Interviewer: A tryptophan sits on a strand of our target, bacterial Archease, in a site where strands meet a helix bearing both acidic and basic side chains. The binder is a nanobody, and both chains are numbered sequentially, with no antibody scheme.

The target sequence is MIPYEFIEHTADIGIKVKGDSPQDVFIDAARGMFNIIADTRRIKPKEQIEITQEAQGYDELLRGWLSELLYQFSVSGIVFNEFSIQSLSPDAVKAIAWGERAPGQIKTEIKAVTYHELEFKQTKDGYEARVIFDV

The starting nanobody is QVQLVETGGGLVQPGGSLRLSCTASGFSVRTQPMTWYRQAPGKQRELVAVIGGSSDYTNYTDSVRGRFTISRDNTKNMVYLQMNSLKPEDTAVYYCNVLNGDSWGQGTQVTVSS

In silico complex, binder last:
Amino acid sequence: MIPYEFIEHTADIGIKVKGDSPQDVFIDAARGMFNIIADTRRIKPKEQIEITQEAQGYDELLRGWLSELLYQFSVSGIVFNEFSIQSLSPDAVKAIAWGERAPGQIKTEIKAVTYHELEFKQTKDGYEARVIFDV
Amino acid sequence: QVQLVETGGGLVQPGGSLRLSCTASGFSVRTQPMTWYRQAPGKQRELVAVIGGSSDYTNYTDSVRGRFTISRDNTKNMVYLQMNSLKPEDTAVYYCNVLNGDSWGQGTQVTVSS
Repeated sequence: MIPYEFIEHTADIGIKVKGDSPQDVFIDAARGMFNIIADTRRIKPKEQIEITQEAQGYDELLRGWLSELLYQFSVSGIVFNEFSIQSLSPDAVKAIAWGERAPGQIKTEIKAVTYHELEFKQTKDGYEARVIFDV
Repeated sequence: QVQLVETGGGLVQPGGSLRLSCTASGFSVRTQPMTWYRQAPGKQRELVAVIGGSSDYTNYTDSVRGRFTISRDNTKNMVYLQMNSLKPEDTAVYYCNVLNGDSWGQGTQVTVSS
């Protein structure tokens, strides 16, 4: 089962992610974003970076998490496809991401992770988020 | 809220086998790379095996390659380490974790002795 789905939004693209925990949602959202950017099936976890982000609430933190990963991709060319979260609270995340440079695998340019319709909520069965990307 | 509980250790003769189990709570083992580490008395904790999150890859430290197999059961939220052809130098406390994770269980003791 794919833990996220693409949603239609004018000229932009978004994802909706469901998970049993906030950690699952954060990781599946990151994986979804990079699957828009590139074919991640052939990416090997050769290089790593550390991610630390602080924000107020899971929704802003999720945007910051994705934005920092997008920034790191933009400066290094590393397409990330493996993630571990060392700690996560509504106000902070510490994590490690792995991937490799793969210029031949790039599909779509994401310009920004937007605030548009940004949502992170607890549901009866877990957690759910929506994020819209500017492409 | 992350918890990791290791079981399955014990005393075994050289050449024997054991299967270690790790029950995770507070996250799903399917989303993150999972690892087994071990620590022998007086030594630093060392990586033994890793299994990727959504990817198919596995990797092992050289001293256990071909003898140990890491696996997971996403339905039960568990990670396993099948240990075959055990040697005295495999004696250690074994821990599971998220790769580079900060939360540790108590571990499970494996002792390989004649």

How do they meet?

Designer: The structures and the verdicts on binding all come from computation, and no experiment supports them. The binder's CDR1 loop lies against the target's helix at D24, I27 and D28 and reaches the strand at S84 and I85. CDR2 meets the target's R31, P45 and E82, while CDR3 meets S84, Q86, I96 and that tryptophan, W98. Each mutant is built from the best design so far and compared with it.

Interviewer: Does S28N render the binder less effective at binding the target?

Designer: Yes, it is predicted to be less effective. The binder's S28, in CDR1, hydrogen bonds to the target's D24, including through its backbone. With asparagine, no reliable bound arrangement emerges. The larger side chain may fit poorly here, even though it can form hydrogen bonds. Serine stays.

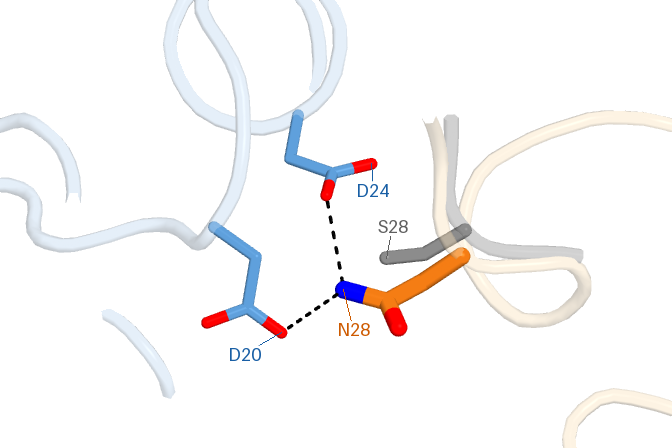
S28N near the target's D20 and D24, with the old side chain gray, the new one orange and target residues blue. Each close-up shows one of several predicted models, with close polar atoms joined by dashes; the description keeps to bonds found in a majority of the models.

Interviewer: Tell me whether the mutant with S28H and R30K gains or loses affinity.

Designer: It loses a great deal of predicted affinity and is dropped. These CDR1 replacements alter both the serine that bonds to the target's D24 and the arginine that forms a salt bridge with its D28. Histidine adds bulk, and lysine keeps the charge but lacks arginine's broad hydrogen-bonding tip. The mutant's placement is uncertain, and I cannot divide the blame.

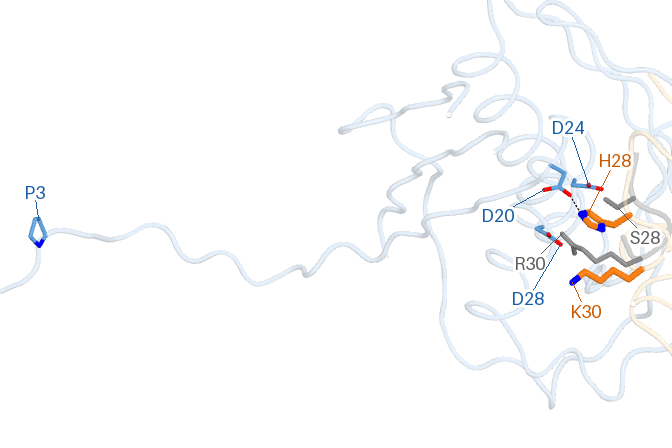
S28H and R30K with the target's P3, D20, D24 and D28.

Interviewer: Does L99M weaken or strengthen the association?

Designer: It does neither in the prediction. Like leucine, methionine at this CDR3 position rests against the target's W98 while its backbone hydrogen bonds to S84. One medium-sized hydrophobic side chain seems to serve as well as the other, and leucine is retained.

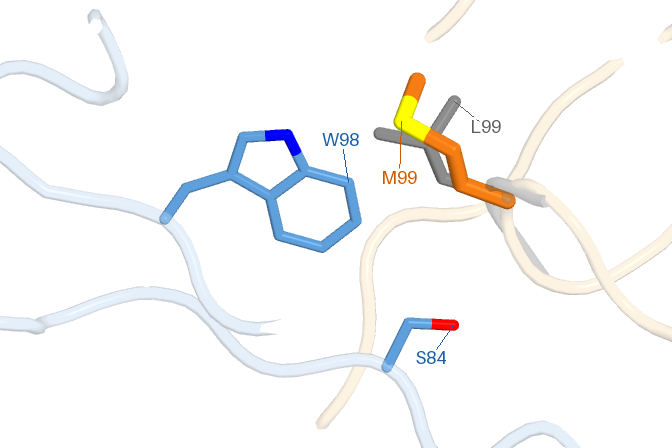
L99M beside the target's S84 and W98.

Interviewer: Is binding less effective with S28D?

Designer: Yes, far less effective, as modelled. The serine that bonds to the target's D24 gives way to an acid, and the binder has no convincing position on the target. Aspartate is larger than serine and probably also repels D24. The starting design stands.

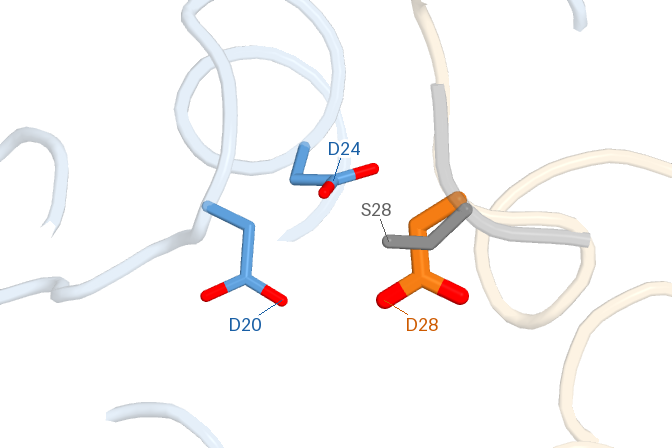
S28D laid onto the earlier design's pose, near the target's D20 and D24.

Interviewer: Do S54A and L99W together gain or lose affinity?

Designer: They gain predicted affinity, making this the best design so far. In CDR2, alanine preserves serine's packing against the target's R31 and its backbone hydrogen bond to E82, so the hydroxyl looks dispensable. In CDR3, tryptophan keeps leucine's contacts with the target's W98 and S84 and also reaches P45.

Nearby, the binder's P33 now meets the target's W98 and the backbone of its S55 bonds to E82, while its N100 leaves the target's I96. A broad ring plausibly covers the proline and tryptophan surface better, but neither replacement can take the credit alone.

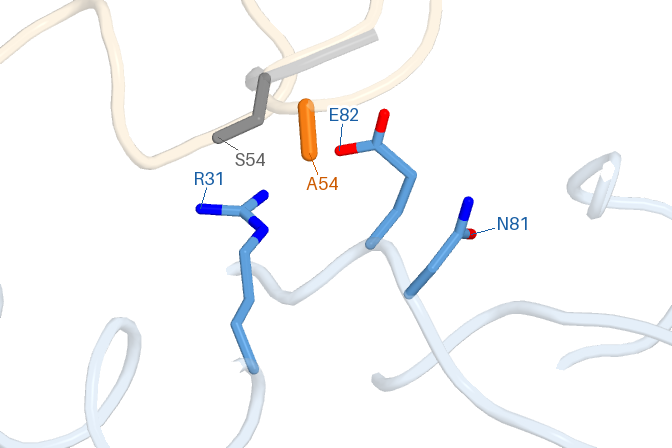
S54A with the target's R31, N81 and E82.

Interviewer: Is the association weaker or stronger with R30L?

Designer: It is predicted to be much weaker. Leucine cannot reproduce the salt bridge between the binder's R30 and the target's D28, and no dependable complex appears. A nonpolar group is probably a poor partner for this acidic part of the helix. Arginine remains.

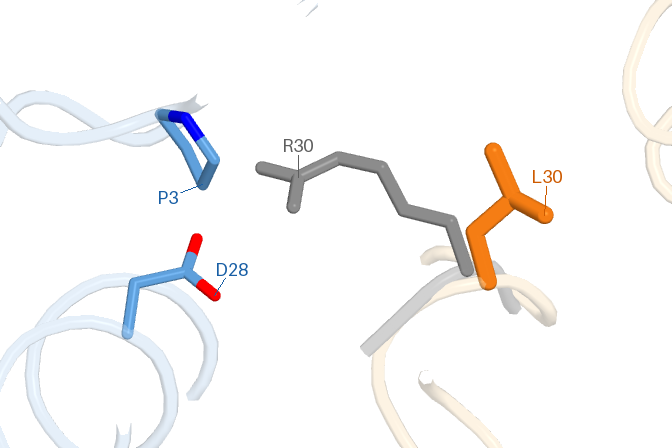
R30L near the target's P3 and D28.

Interviewer: Does R30P make the binder less effective?

Designer: Yes, the computed binding is far poorer, so it is set aside. Proline also removes the charge that pairs with the target's D28, and it restricts the CDR1 backbone. The binding geometry is unresolved, so I cannot tell whether that restriction adds to the loss.

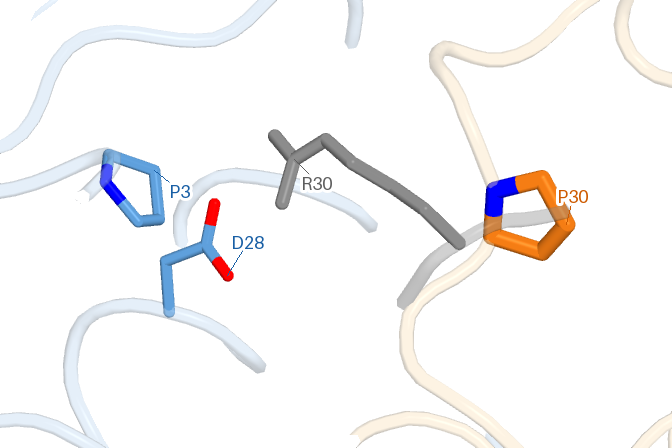
R30P laid onto the earlier design's pose, near the target's P3 and D28.

Interviewer: Tell me whether Q32I with G53R gains or loses affinity.

Designer: The pair loses heavily in expected affinity and is not kept. The binder's Q32, in CDR1, lies against the target's I27 and S84 and hydrogen bonds to the backbone of I85. Its G53, in CDR2, bonds through the backbone to the target's E82. Isoleucine has no amide to offer, and arginine may crowd a close approach. Either could be responsible, and the mutant yields no trustworthy structure to inspect.

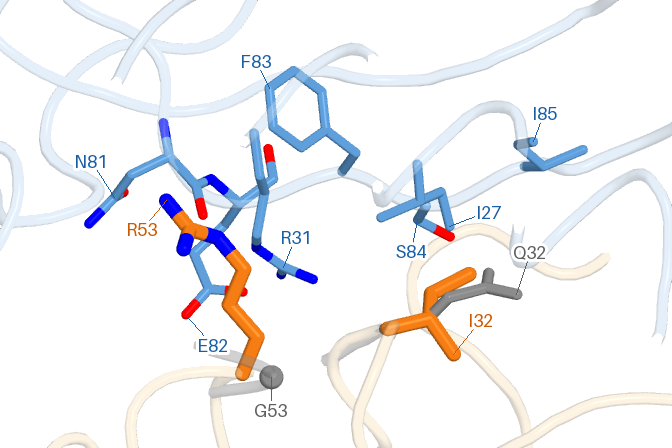
Q32I and G53R laid onto the earlier design's pose, with target residues including I27, R31, E82, S84 and I85.

Interviewer: Does G52K weaken or strengthen the association?

Designer: It weakens it greatly in the model. This CDR2 glycine only grazes the target's E82. Lysine might in principle pair with that acid, yet the mutant cannot be placed with confidence. Perhaps a long side chain lacks room, or the loop needs glycine's flexibility. Glycine stays.

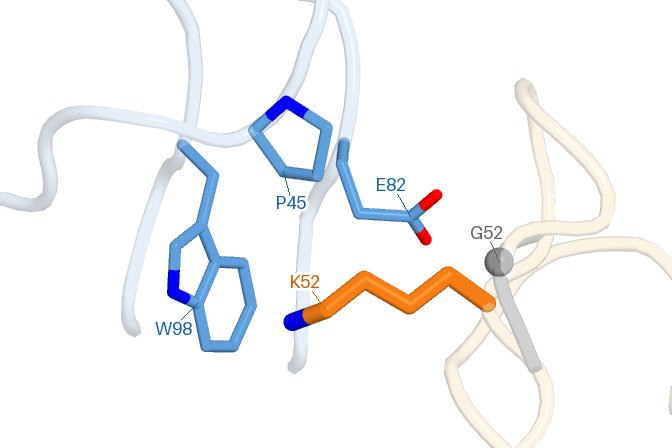
G52K with the target's P45, E82 and W98.

Interviewer: Do S55R and D56Y render the binder less effective?

Designer: Yes, far less effective by prediction, and both are discarded. In CDR2, S55 hydrogen bonds to the target's E82 through side chain and backbone, while D56 has no lasting contact. How the mutant would sit is unclear. Arginine may disrupt serine's short-range bonding despite its complementary charge, though the tyrosine could also be responsible.

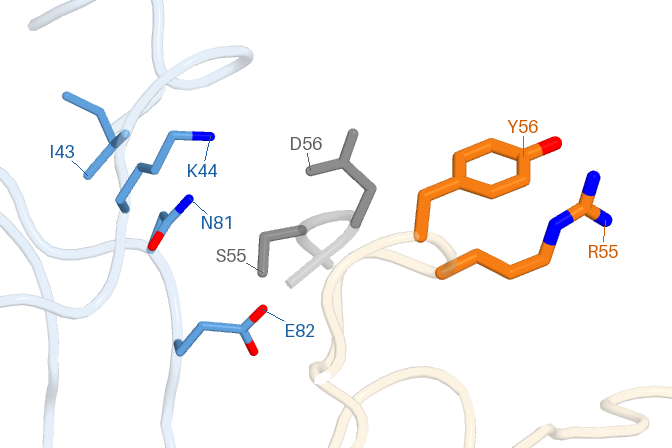
S55R and D56Y laid onto the earlier design's pose, near the target's I43, K44, N81 and E82.

Interviewer: Does the N100G mutant gain or lose affinity?

Designer: It gains predicted affinity and becomes the best design so far, carrying S54A and L99W along. Asparagine and glycine at this CDR3 position make the same backbone hydrogen bond to the target's Q86, so the contacts do not explain the gain. Glycine might let the loop bend with less strain.

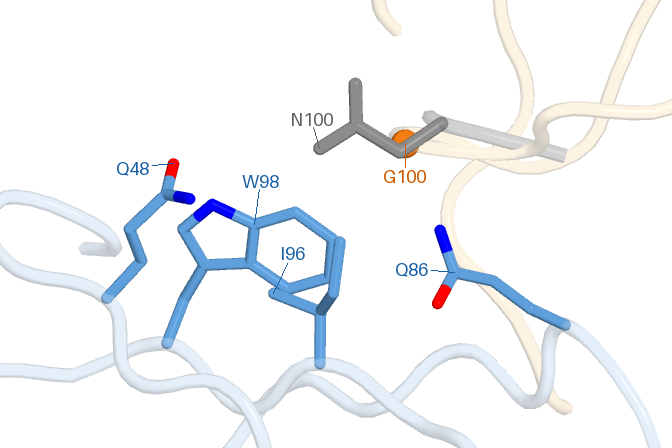
N100G with the target's Q48, Q86, I96 and W98.

Interviewer: What about A54N with W99L, a weaker association or a stronger one?

Designer: Weaker, as computed. Asparagine keeps alanine's contacts with the target's R31 and E82 and adds a hydrogen bond to the backbone of N81. Leucine holds on to the target's W98 and S84 but falls short of P45. The binder also loses the S55 backbone bond to the target's E82 and the V98 packing against its S84.

That fits a benefit from tryptophan's reach, although position 54 again changes with it. The extra hydrogen bond does not secure a better result, so A54 and W99 remain.

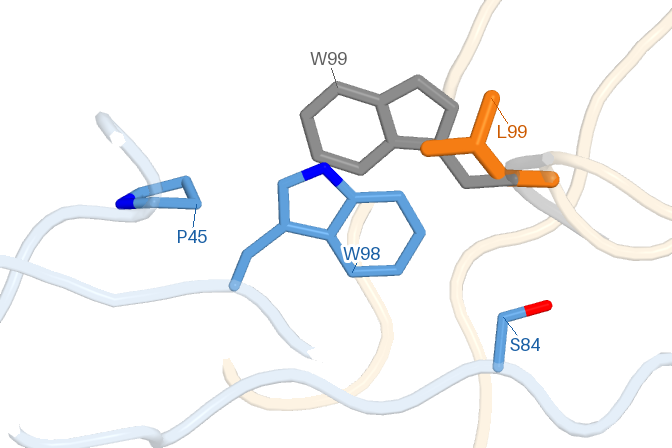
W99L with the target's P45, S84 and W98.

Interviewer: Does P33L leave the binder less effective?

Designer: No, it is expected to be about equally effective. Leucine at this CDR1 position keeps proline's contact with the target's W98, adds packing against E82 and forms a backbone-to-backbone hydrogen bond with F83. The binder's W99 gains a backbone bond to the target's Q86 but leaves P45, and the binder's Q32 and V98 stop packing against S84. Gains and losses seem to cancel, and proline is kept.

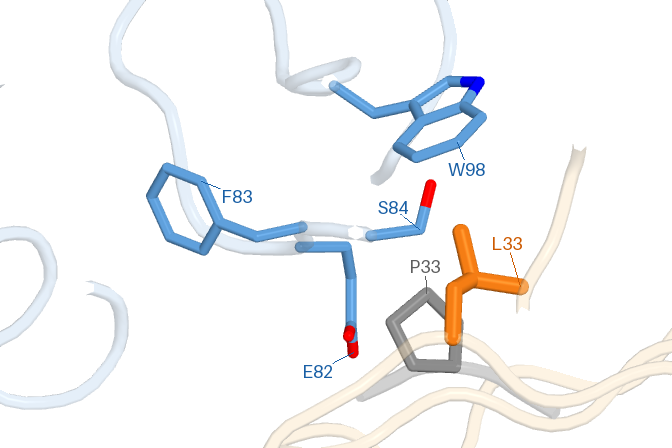
P33L with the target's E82, F83, S84 and W98.

Interviewer: Tell me whether F27V gains or loses affinity.

Designer: It gains in the prediction and is now the best design so far. The CDR1 phenylalanine only brushes the target's S21, Q23 and D24, and valine makes no consistent contact at all. However, the binder's R30 now forms a salt bridge with the target's D24 as well as D28. The binder's S28 gives up its hydrogen bonds to D24, and its S55 loses the backbone bond to E82.

I infer that removing the ring lets CDR1 settle so that arginine serves both acids. The S28 bonds are apparently not indispensable.

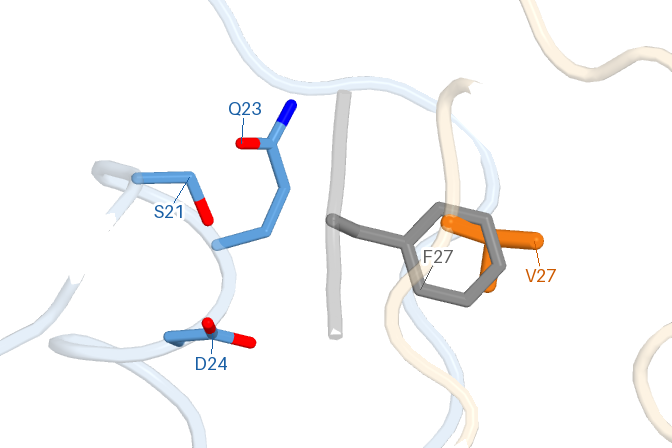
F27V near the target's S21, Q23 and D24.

Interviewer: Does G101S weaken or strengthen the association?

Designer: Neither, according to the model. This CDR3 glycine makes only glancing contact with the target's Q86, and serine finds no stable partner. A small change at the rim seems to matter little, so glycine stays.

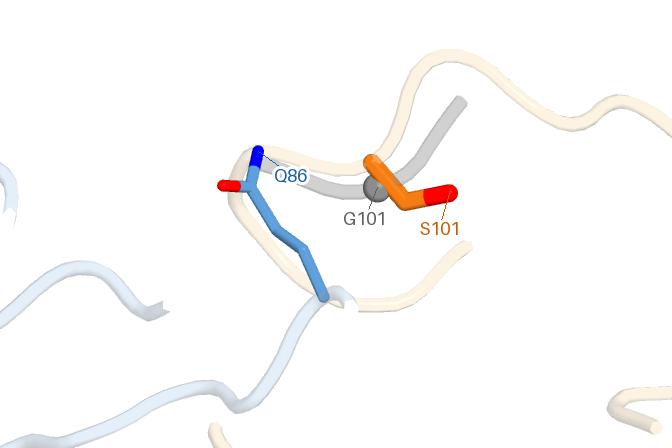
G101S near the target's Q86.

Interviewer: Is the binder less effective with Q32P and A54L?

Designer: Yes, it is predicted to be far less effective, and it shifts on the target. Proline packs against the target's S84 and W98 but loses glutamine's contact with I27 and its bond to the I85 backbone. Leucine still meets the target's R31, as alanine does, and adds a backbone bond to E82.

The binder's T31 loses its contacts with the target's D24 and its backbone bond to R31, bonding instead to the F83 backbone. The binder's P33 reaches the target's P45, but its R30 comes close to the target's R31, two positive charges together. Losing glutamine's anchor or adding leucine's bulk could drive the shift. Neither replacement is kept.

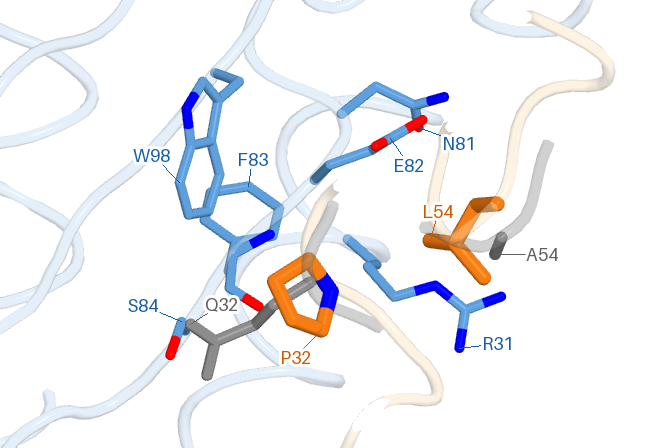
Q32P and A54L, with the old binder laid onto the new pose, among target residues including R31, E82, F83, S84 and W98.

Interviewer: Which design comes out best overall?

Designer: The one carrying F27V, S54A, L99W and N100G. Its predicted binding is far better than that of the starting design, and its interface is modelled with confidence.

Its sequence is QVQLVETGGGLVQPGGSLRLSCTASGVSVRTQPMTWYRQAPGKQRELVAVIGGASDYTNYTDSVRGRFTISRDNTKNMVYLQMNSLKPEDTAVYYCNVWGGDSWGQGTQVTVSS

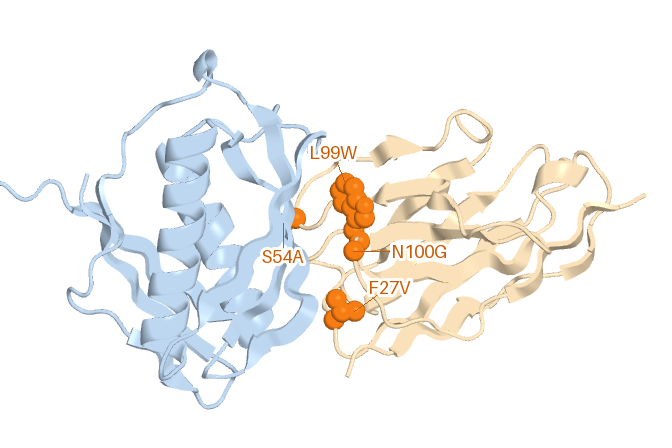
The whole final complex, with the target pale blue, the binder pale orange and the side chains that differ from the start as orange spheres.

Interviewer: What does this target want from a binder?

Designer: Along the helix, the predictions favor arginine at binder position 30 to pair with the target's D24 and D28, and valine over phenylalanine at 27. The binder's T31 bonds to the target's D24 and packs against I27, while the amide of its Q32 ties it to the I85 backbone.

Around the target's R31 and E82, the favored CDR2 is small and close-fitting, with G52, G53, A54 and S55. Over the target's P45 and W98, the preferred design uses hydrophobic rings, with W99 meeting both, Y57 on P45 and P33 on W98, though leucine does about as well at 33. Glycine is favored over asparagine at binder position 100.

The predictions discourage larger or acidic replacements for the binder's S28, nonpolar ones for R30 and lysine at 52. They also discourage replacing Q32 or putting arginine at 53 or 55, though that evidence comes only from paired replacements.